A binder at this site must cover greasy helix and strand side chains while satisfying the polar groups scattered among them. The target is a head-tail joining protein from Spartinivicinus, possibly just one domain of it, and the binder is a nanobody. All structures and binding effects here are computed, not measured.

Target sequence: MSFYESLAGTAVNLLQQFGTQTVLIRTTGEEFDPVTGRVTPGTTEQLKTNGVLTSFTKTTETALGGNIVAGDMLLVLSAEVEPLSTDKLLVNGEPWTIVRILPVNPAGTPISYKVQVRK

Starting nanobody: QVQLVESGGGLVQAGGTLKLSCAASGSISSFNIIAWYRQAPGKQRELVASIIGGVNLKYADSVKGRFTISKDNAENTLYLRMNSLKPEDTAVYYCKAIRILALPTEEYWGQGTQVTVSS

Predicted structure:
């Protein structure tokens, strides 16, 4: 087991122990026909994972490079599920919008995801 | 390196109150998870209470309604107020602080303070 795989395991365990239920609602296969204006419905699935809502650090604010609006939070997500910017997000059943995603994946090993979220 | 030092333990009669303190050598506002654990002789160390993401308070069922976790960022101190103490609360109490956003994840333990509740 590599050093980064051990770190990923530690992060997953801590997020399982201390995190709150987090659900990514993902729609795939949705298509728009520009000729007819018809939308083909996609398939929707719920991907359950764990996350911790927390305040931004100065380092994280710099790394995200985006606007931080009053009320925005930083969600630390388990690497068990990779978030997509188009996912709808529920944190302990409350809806949040994904603004930006910063993967924590040194040497290509996902440890966690830092996600800027907005209500 | 952050050092955590617990204090405030002692001998108390059942039904009594104690307030434990955990002084940190650095800023506690940078920790994503801060918690109290306890370990009775011959038993596994168990989570008692936690502050997650600076605002989310969680308690073990056995202490809910009797114990209150709090923190003071200016004093870099974590507290556990224990009311209505029972003999089964007798244990060494430890504070723990975690920076889950750090690489590697930083975990620090205190050395513990003894709480003894007599009948």
């Amino acid at each position: 087991m590599s050093f980064y795989e051990s770190l990923a395991g530690t992060a997953v365990n801590l997020l399982q122990q201390f995190g709150t239920q987090t659900v990514l609602i993902r729609t795939t296969g949705e298509e728009f026909d520009p000729v007819t204006g018809r939308v083909t419905p996609g398939t929707t699935e719920q991907l359950k994972t764990n996350g911790v809502l927390t305040s931004f650090t100065k380092t994280t604010e710099t790394a995200l490079g985006g606007n931080i609006v009053a009320g925005d939070m930083l969600l630390v997500l388990s690497a068990e599920v990779e978030p997509l910017s188009t996912d709808k997000l529920l944190v302990n059943g409350e809806p949040w919008t994904i603004v930006r995603i910063l993967p924590v994946n040194p040497a290509g090993t996902p440890i966690s995801y830092k996600v800027q979220v907005r209500k | 390196q952050v050092q955590l030092v617990e204090s405030g333990g002692g001998l108390v009669q059942a039904g009594g109150t104690l307030k434990l303190s955990c002084a940190a050598s650095g800023s506690i506002s940078s920790f994503n998870i801060i918690a109290w654990y306890r370990q009775a002789p011959g038993k596994q160390r168990e989570l008692v209470a936690s502050i997650i993401g600076g605002v989310n308070l969680k308690y073990a069922d056995s202490v809910k309604g009797r114990f209150t976790i709090s923190k003071d960022n200016a004093e870099n101190t974590l507290y556990l107020r224990m009311n209505s103490l029972k003999p089964e609360d007798t244990a060494v109490y430890y504070c723990k602080a975690i920076r889950i956003l750090a690489l590697p994840t930083e975990e620090y333990w205190g050395q513990g303070t003894q709480v003894t509740v007599s009948s």

Numbering runs sequentially along each chain, without an antibody scheme. Every swap is made in the binder, on the best design so far, called the baseline.

Trial 1 puts phenylalanine in place of Ala35, a CDR1 residue that grazes the target's Phe18. Predicted binding is weaker. No reliable pose emerges, perhaps because there is too little room for a second ring.

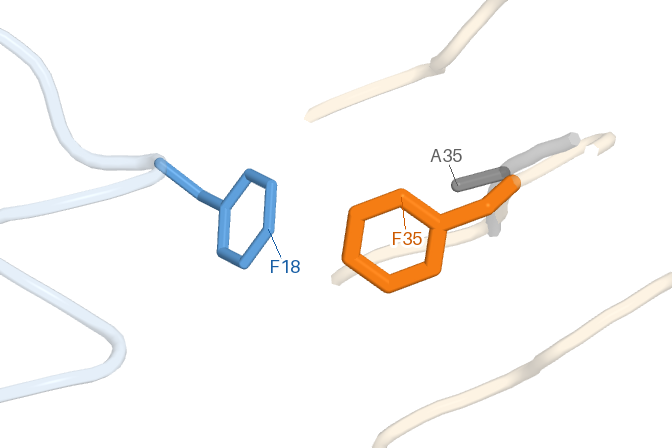
Phenylalanine in place of Ala35 beside target Phe18, with the old side chain gray, the new one orange and target residues blue. Only one of the repeated predictions is pictured each time, with dashes for its possible hydrogen bonds; the text counts only contacts that most of the models share.

Trial 2 combines aspartate in place of Ser50, which lies against target Phe18 from CDR2, with lysine in place of Ile100, which meets target Leu15 from CDR3. The pair comes out behind in the prediction, with an uncertain pose. Either charge could be costly to bury against nonpolar side chains.

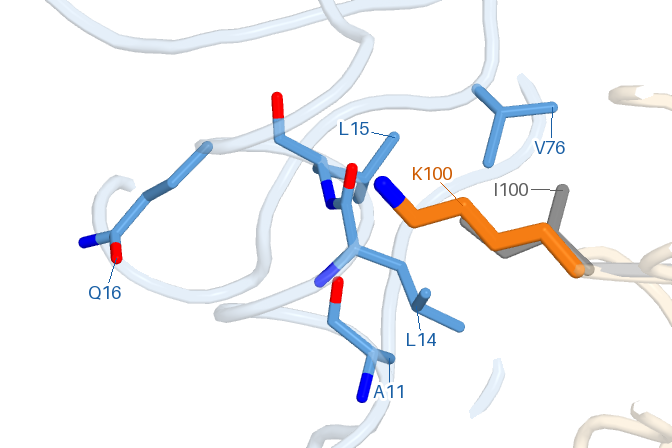
Lysine in place of Ile100, overlaid on the earlier pose near target Leu14, Leu15 and Val76.

Trial 3 has serine in place of Gly53 in CDR2, plus tyrosine in place of Ile98 and aspartate in place of Glu107 in CDR3. Gly53 skims target residues 52 to 54, Ile98 touches target Leu14 and Phe18, and Glu107 also touches Leu14. The set is predicted to be harmful. Crowding by tyrosine is plausible, but no dependable pose is available to show it.

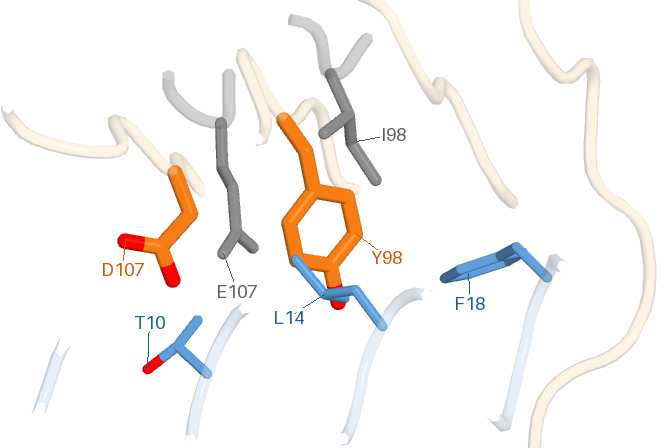
Tyrosine in place of Ile98 and aspartate in place of Glu107, with target Thr10, Leu14 and Phe18.

Trial 4 tests arginine in place of Leu101, a CDR3 residue resting on the target's Leu74, Val76 and Lys114. Predicted binding weakens, and the pose is unresolved. A positive charge probably suits neither the greasy patch nor the neighboring lysine.

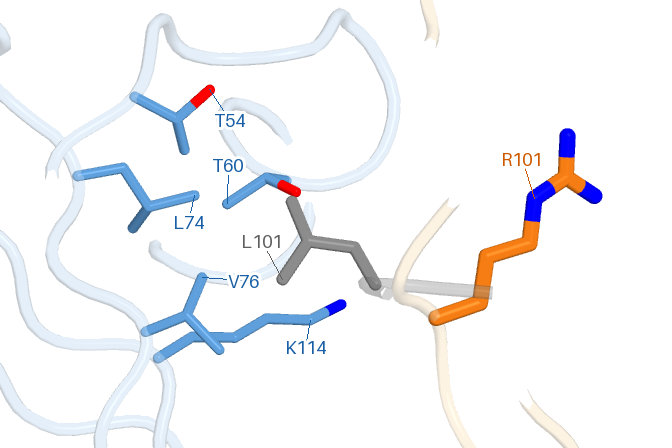
Arginine in place of Leu101, overlaid on the earlier pose near target Leu74, Val76 and Lys114.

Trial 5 pairs tyrosine in place of that same Leu101 with valine in place of Ile34, a CDR1 residue without lasting target contact. The variant falls behind in the prediction and cannot be placed with confidence. The ring may fit poorly, or valine may disturb the binder's own core.

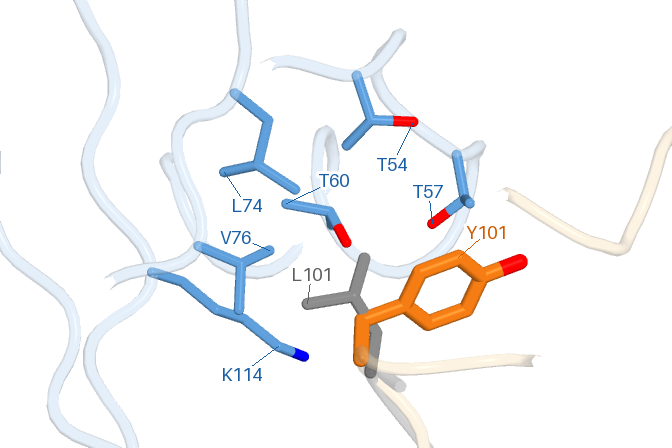
Tyrosine in place of Leu101, with target Leu74, Val76 and Lys114.

Trial 6 uses valine in place of Ile52, which touches target Phe18 and Val52 from CDR2, and tryptophan in place of Glu107, next to target Leu14. Predicted binding is weaker, again without a trustworthy pose. Either lost packing or added bulk could be responsible.

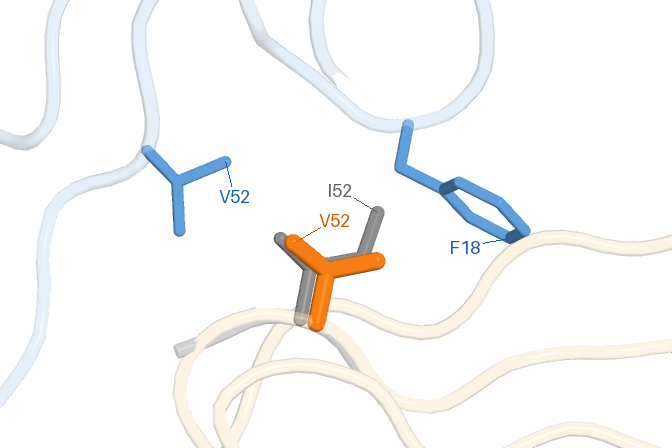
Valine in place of Ile52, with target Phe18 and Val52.

Trial 7 puts phenylalanine in place of Leu101, over target Leu74, Val76 and Lys114. The swap is predicted to be harmful, and the pose is unclear. With arginine and tyrosine also trailing, this spot seems to prefer leucine's compact, branched shape to anything larger.

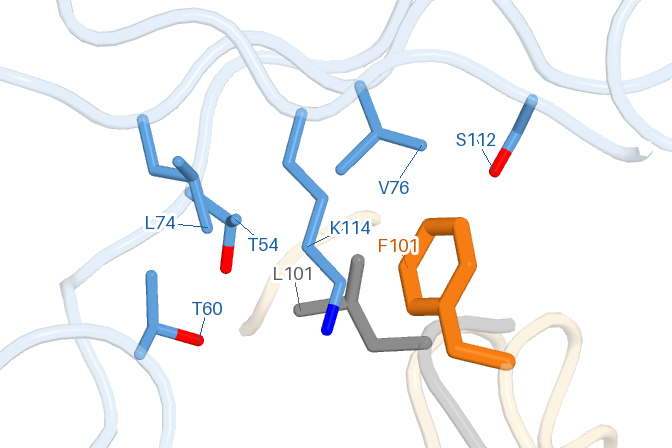
Phenylalanine in place of Leu101, with target Leu74, Val76 and Lys114.

Trial 8 places isoleucine in place of Thr105, a CDR3 residue touching target Leu14. Predicted binding is much stronger, and this becomes the baseline. Ile105 reaches target Ala11 as well as Leu14, while binder Leu101 gains contact with target Thr54 and Thr57 and a backbone hydrogen bond to Lys114. Isoleucine keeps threonine's branching but trades its hydroxyl for hydrocarbon, which likely suits this nonpolar helix face.

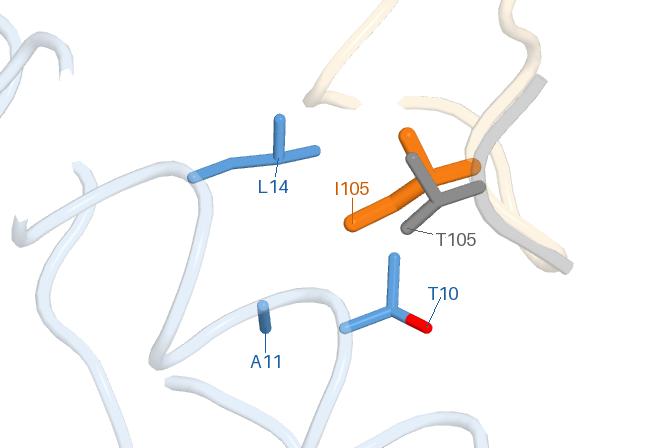
Isoleucine in place of Thr105, with target Thr10, Ala11 and Leu14.

Trial 9 tries aspartate in place of Pro104, which sits on target Leu7 from CDR3. It comes out far behind in the prediction, with no settled pose. In this baseline, proline may be needed to cover the leucine or shape the loop.

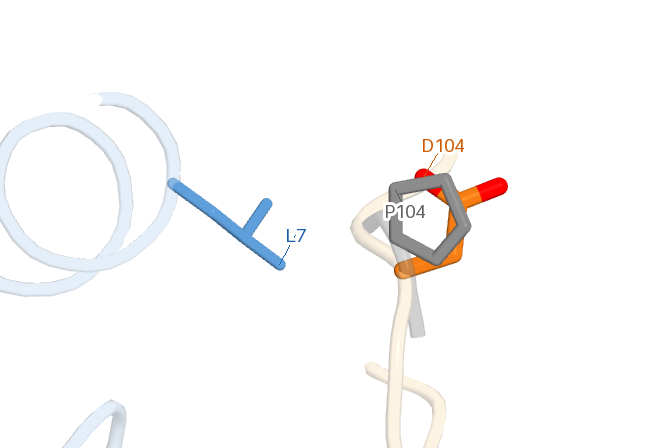
Aspartate in place of Pro104, with target Leu7.

Trial 10 has phenylalanine in place of Asn32, which hydrogen-bonds to target Thr54 from CDR1, and leucine in place of Ile100, against target Leu15. Predicted binding is much weaker. Phe32 covers target Val52, Thr54 and Val76, and Leu100 adds target Ala11. Although new hydrogen bonds form elsewhere, the one from position 32 disappears and binder Leu101 loses several contacts, which may outweigh the gains.

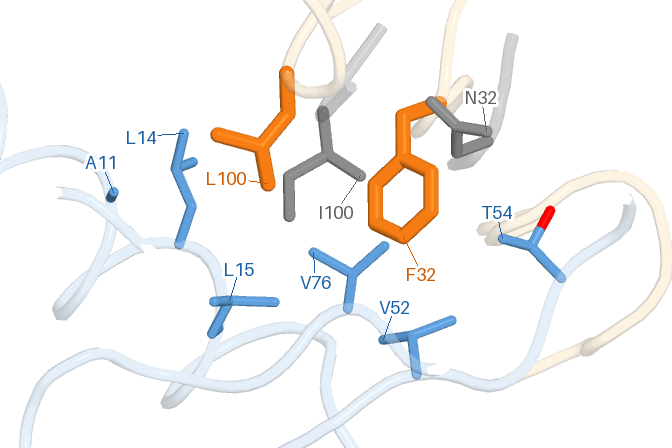
Phenylalanine in place of Asn32 and leucine in place of Ile100, with target Leu15, Val52 and Thr54.

Trial 11 brings aspartate in place of Ser30, arginine in place of Lys58 and tyrosine in place of Leu103. Ser30 in CDR1 has no regular partner, Lys58 in CDR2 hydrogen-bonds to the backbone of target Gln17, and Leu103 in CDR3 touches target Val104. The set is predicted to be helpful, and all three swaps join the baseline. Asp30 stays free, Arg58 bonds to the target backbone at Phe18 and Gly19, and Tyr103 spans target Leu7, Val104 and Pro106, while binder Pro104 loosens from Leu7. Arginine's multiple donors and tyrosine's broad ring could both contribute.

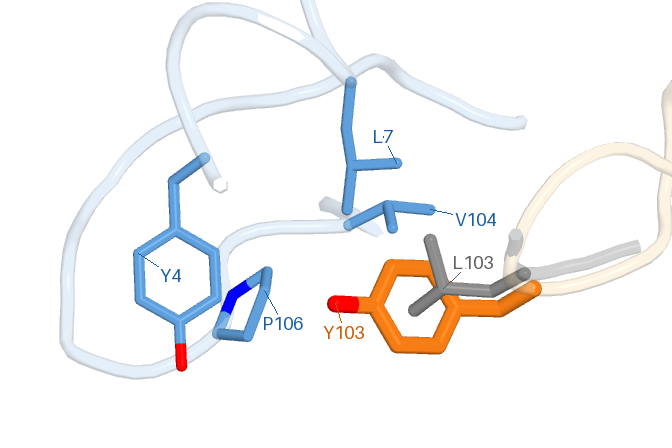
Tyrosine in place of Leu103, with target Leu7, Val104 and Pro106.

Trial 12 combines aspartate in place of Asn56, a CDR2 residue with no consistent contact, and aspartate in place of Pro104, now only brushing target Leu7. The pair comes out ahead in the prediction and is carried forward. Asp56 stays free and Asp104 grazes target Phe3 and Leu7, so their own contacts do not explain the gain. Elsewhere, binder Asn32 adds hydrogen bonds to target Thr54 and Ser55, and Ile100 adds one to target Thr57. The contrast with trial 9 may reflect proline's reduced role, or the accompanying swap.

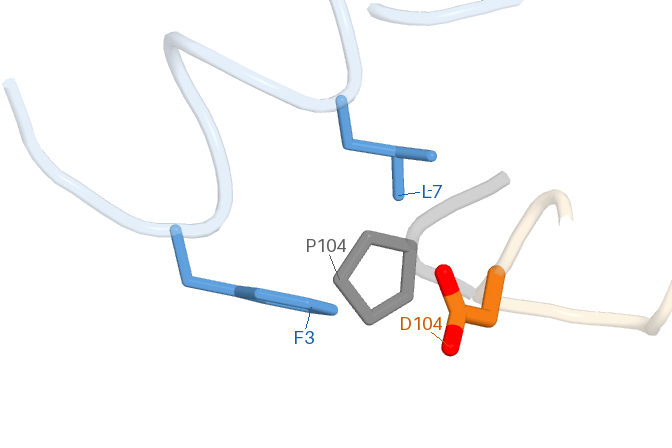
Aspartate in place of Pro104, with target Phe3 and Leu7.

Trial 13 puts arginine in place of Tyr103, methionine in place of Asp104 and proline in place of Glu107. The old residues respectively rest on target Val104, brush Phe3 and Leu7, and touch Thr10. Predicted binding is far weaker. Arg103 and Met104 make only glancing contacts, Pro107 makes no steady ones, and binder Asn32 and Arg58 each lose a hydrogen bond. The loop probably sits less snugly.

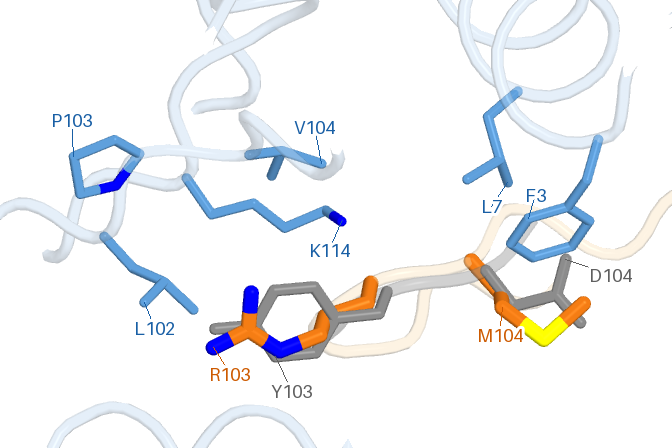
Arginine in place of Tyr103 and methionine in place of Asp104, with target Leu7, Val104 and Lys114.

Trial 14 uses phenylalanine in place of both Ile100, which touches target Val76 and bonds through its backbone to Thr57, and Ile105, which covers target Leu7, Thr10 and Ala11. The pair is predicted to be very harmful. Both rings keep those contacts and add others, including target Leu14, but binder Asn32, Ala102 and Tyr103 each lose an interaction. The extra bulk may push neighbors out of position.

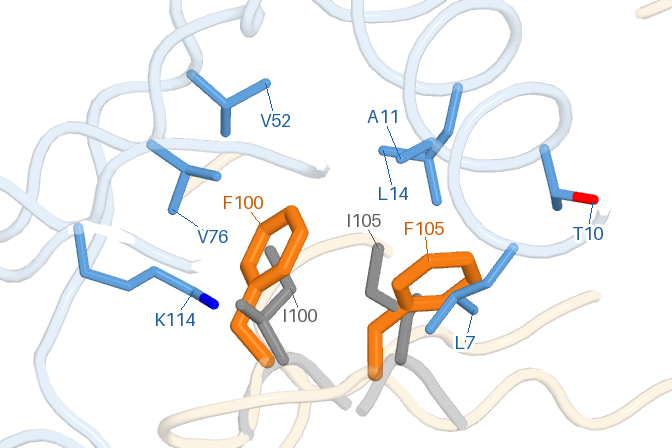
Phenylalanine in place of Ile100 and Ile105, with target Leu7, Ala11, Leu14 and Val76.

Trial 15 tests glycine in place of Arg58, which bonds to the target backbone at Phe18 and Gly19, with tryptophan in place of Tyr103, on target Val104. The variant lands far behind in the prediction. Gly58 holds nothing, Trp103 extends toward target Pro110, and the binder shifts, separating its Asn32 from target Thr54. Losing two polar anchors likely costs more than the larger ring returns.

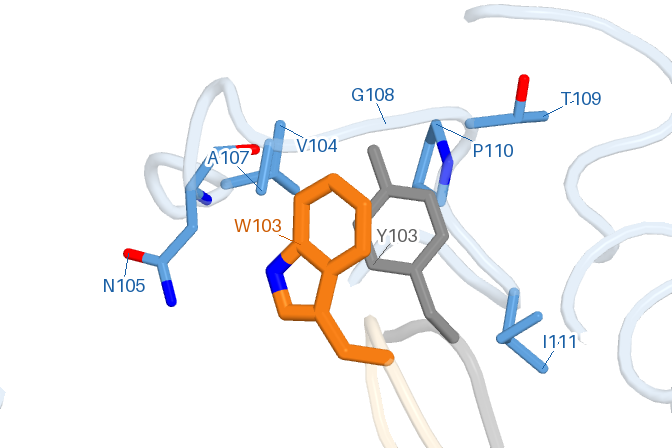
Tryptophan in place of Tyr103, with the old binder overlaid on the new pose near target Val104 and Pro110.

Trial 16 has serine in place of Asn32, histidine in place of Tyr103 and lysine in place of Asp104. The old residues respectively bond to target Thr54 and Ser55, rest on Val104, and graze Phe3 and Leu7. Predicted binding is weaker. The pose moves: Ser32 and Lys104 touch only lightly, His103 meets target Pro110, and binder Tyr37 releases target Gln17. Serine may be too short to replace asparagine's hydrogen bonds.

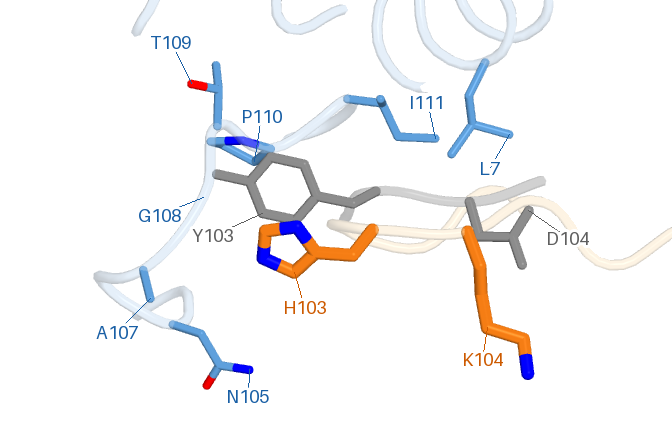
Histidine in place of Tyr103 and lysine in place of Asp104, with the old binder overlaid on the new pose near target Leu7 and Pro110.

The best design is the baseline from trial 12, carrying Asp30, Asp56, Arg58, Tyr103, Asp104 and Ile105. Its interface is confidently modelled, and its predicted binding is much stronger than the starting nanobody's.

Final sequence: QVQLVESGGGLVQAGGTLKLSCAASGSISDFNIIAWYRQAPGKQRELVASIIGGVDLRYADSVKGRFTISKDNAENTLYLRMNSLKPEDTAVYYCKAIRILAYDIEEYWGQGTQVTVSS

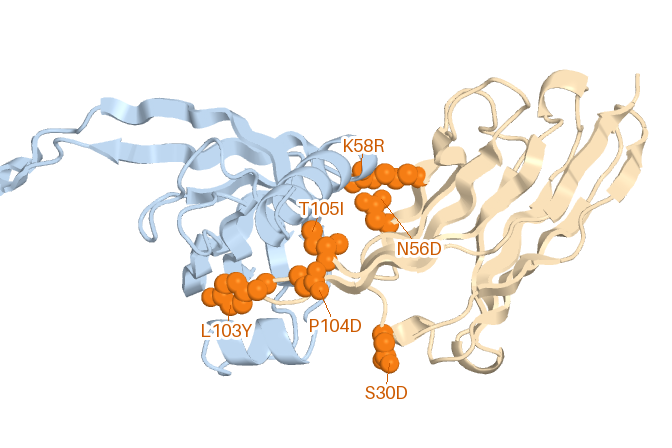
The final complex, with the target pale blue, the binder pale orange and side chains that differ from the start as orange spheres.

The predictions favor closely fitted hydrophobic side chains bordered by hydrogen bonds. Target Phe18 is surrounded by binder Ile33, Ala35, Leu47, Ser50, Ile52 and Ile98. The clearest gain is isoleucine at binder position 105, against the target helix bearing Leu7, Thr10 and Ala11. Branched aliphatic residues also suit binder positions 100 and 101, and tyrosine at 103 covers target Val104, though it is never tested alone.

The favored polar anchors are binder Asn32 to target Thr54 and Ser55, Tyr37 to target Gln17, Arg58 to the target backbone at Phe18 and Gly19, and the CDR3 backbone to target Thr57, Thr59 and Lys114. The predictions argue against rings at binder positions 35 and 101, charge on the greasy patches, and extra bulk gained at the expense of those anchors. Aspartate is accepted where the binder makes little or no contact.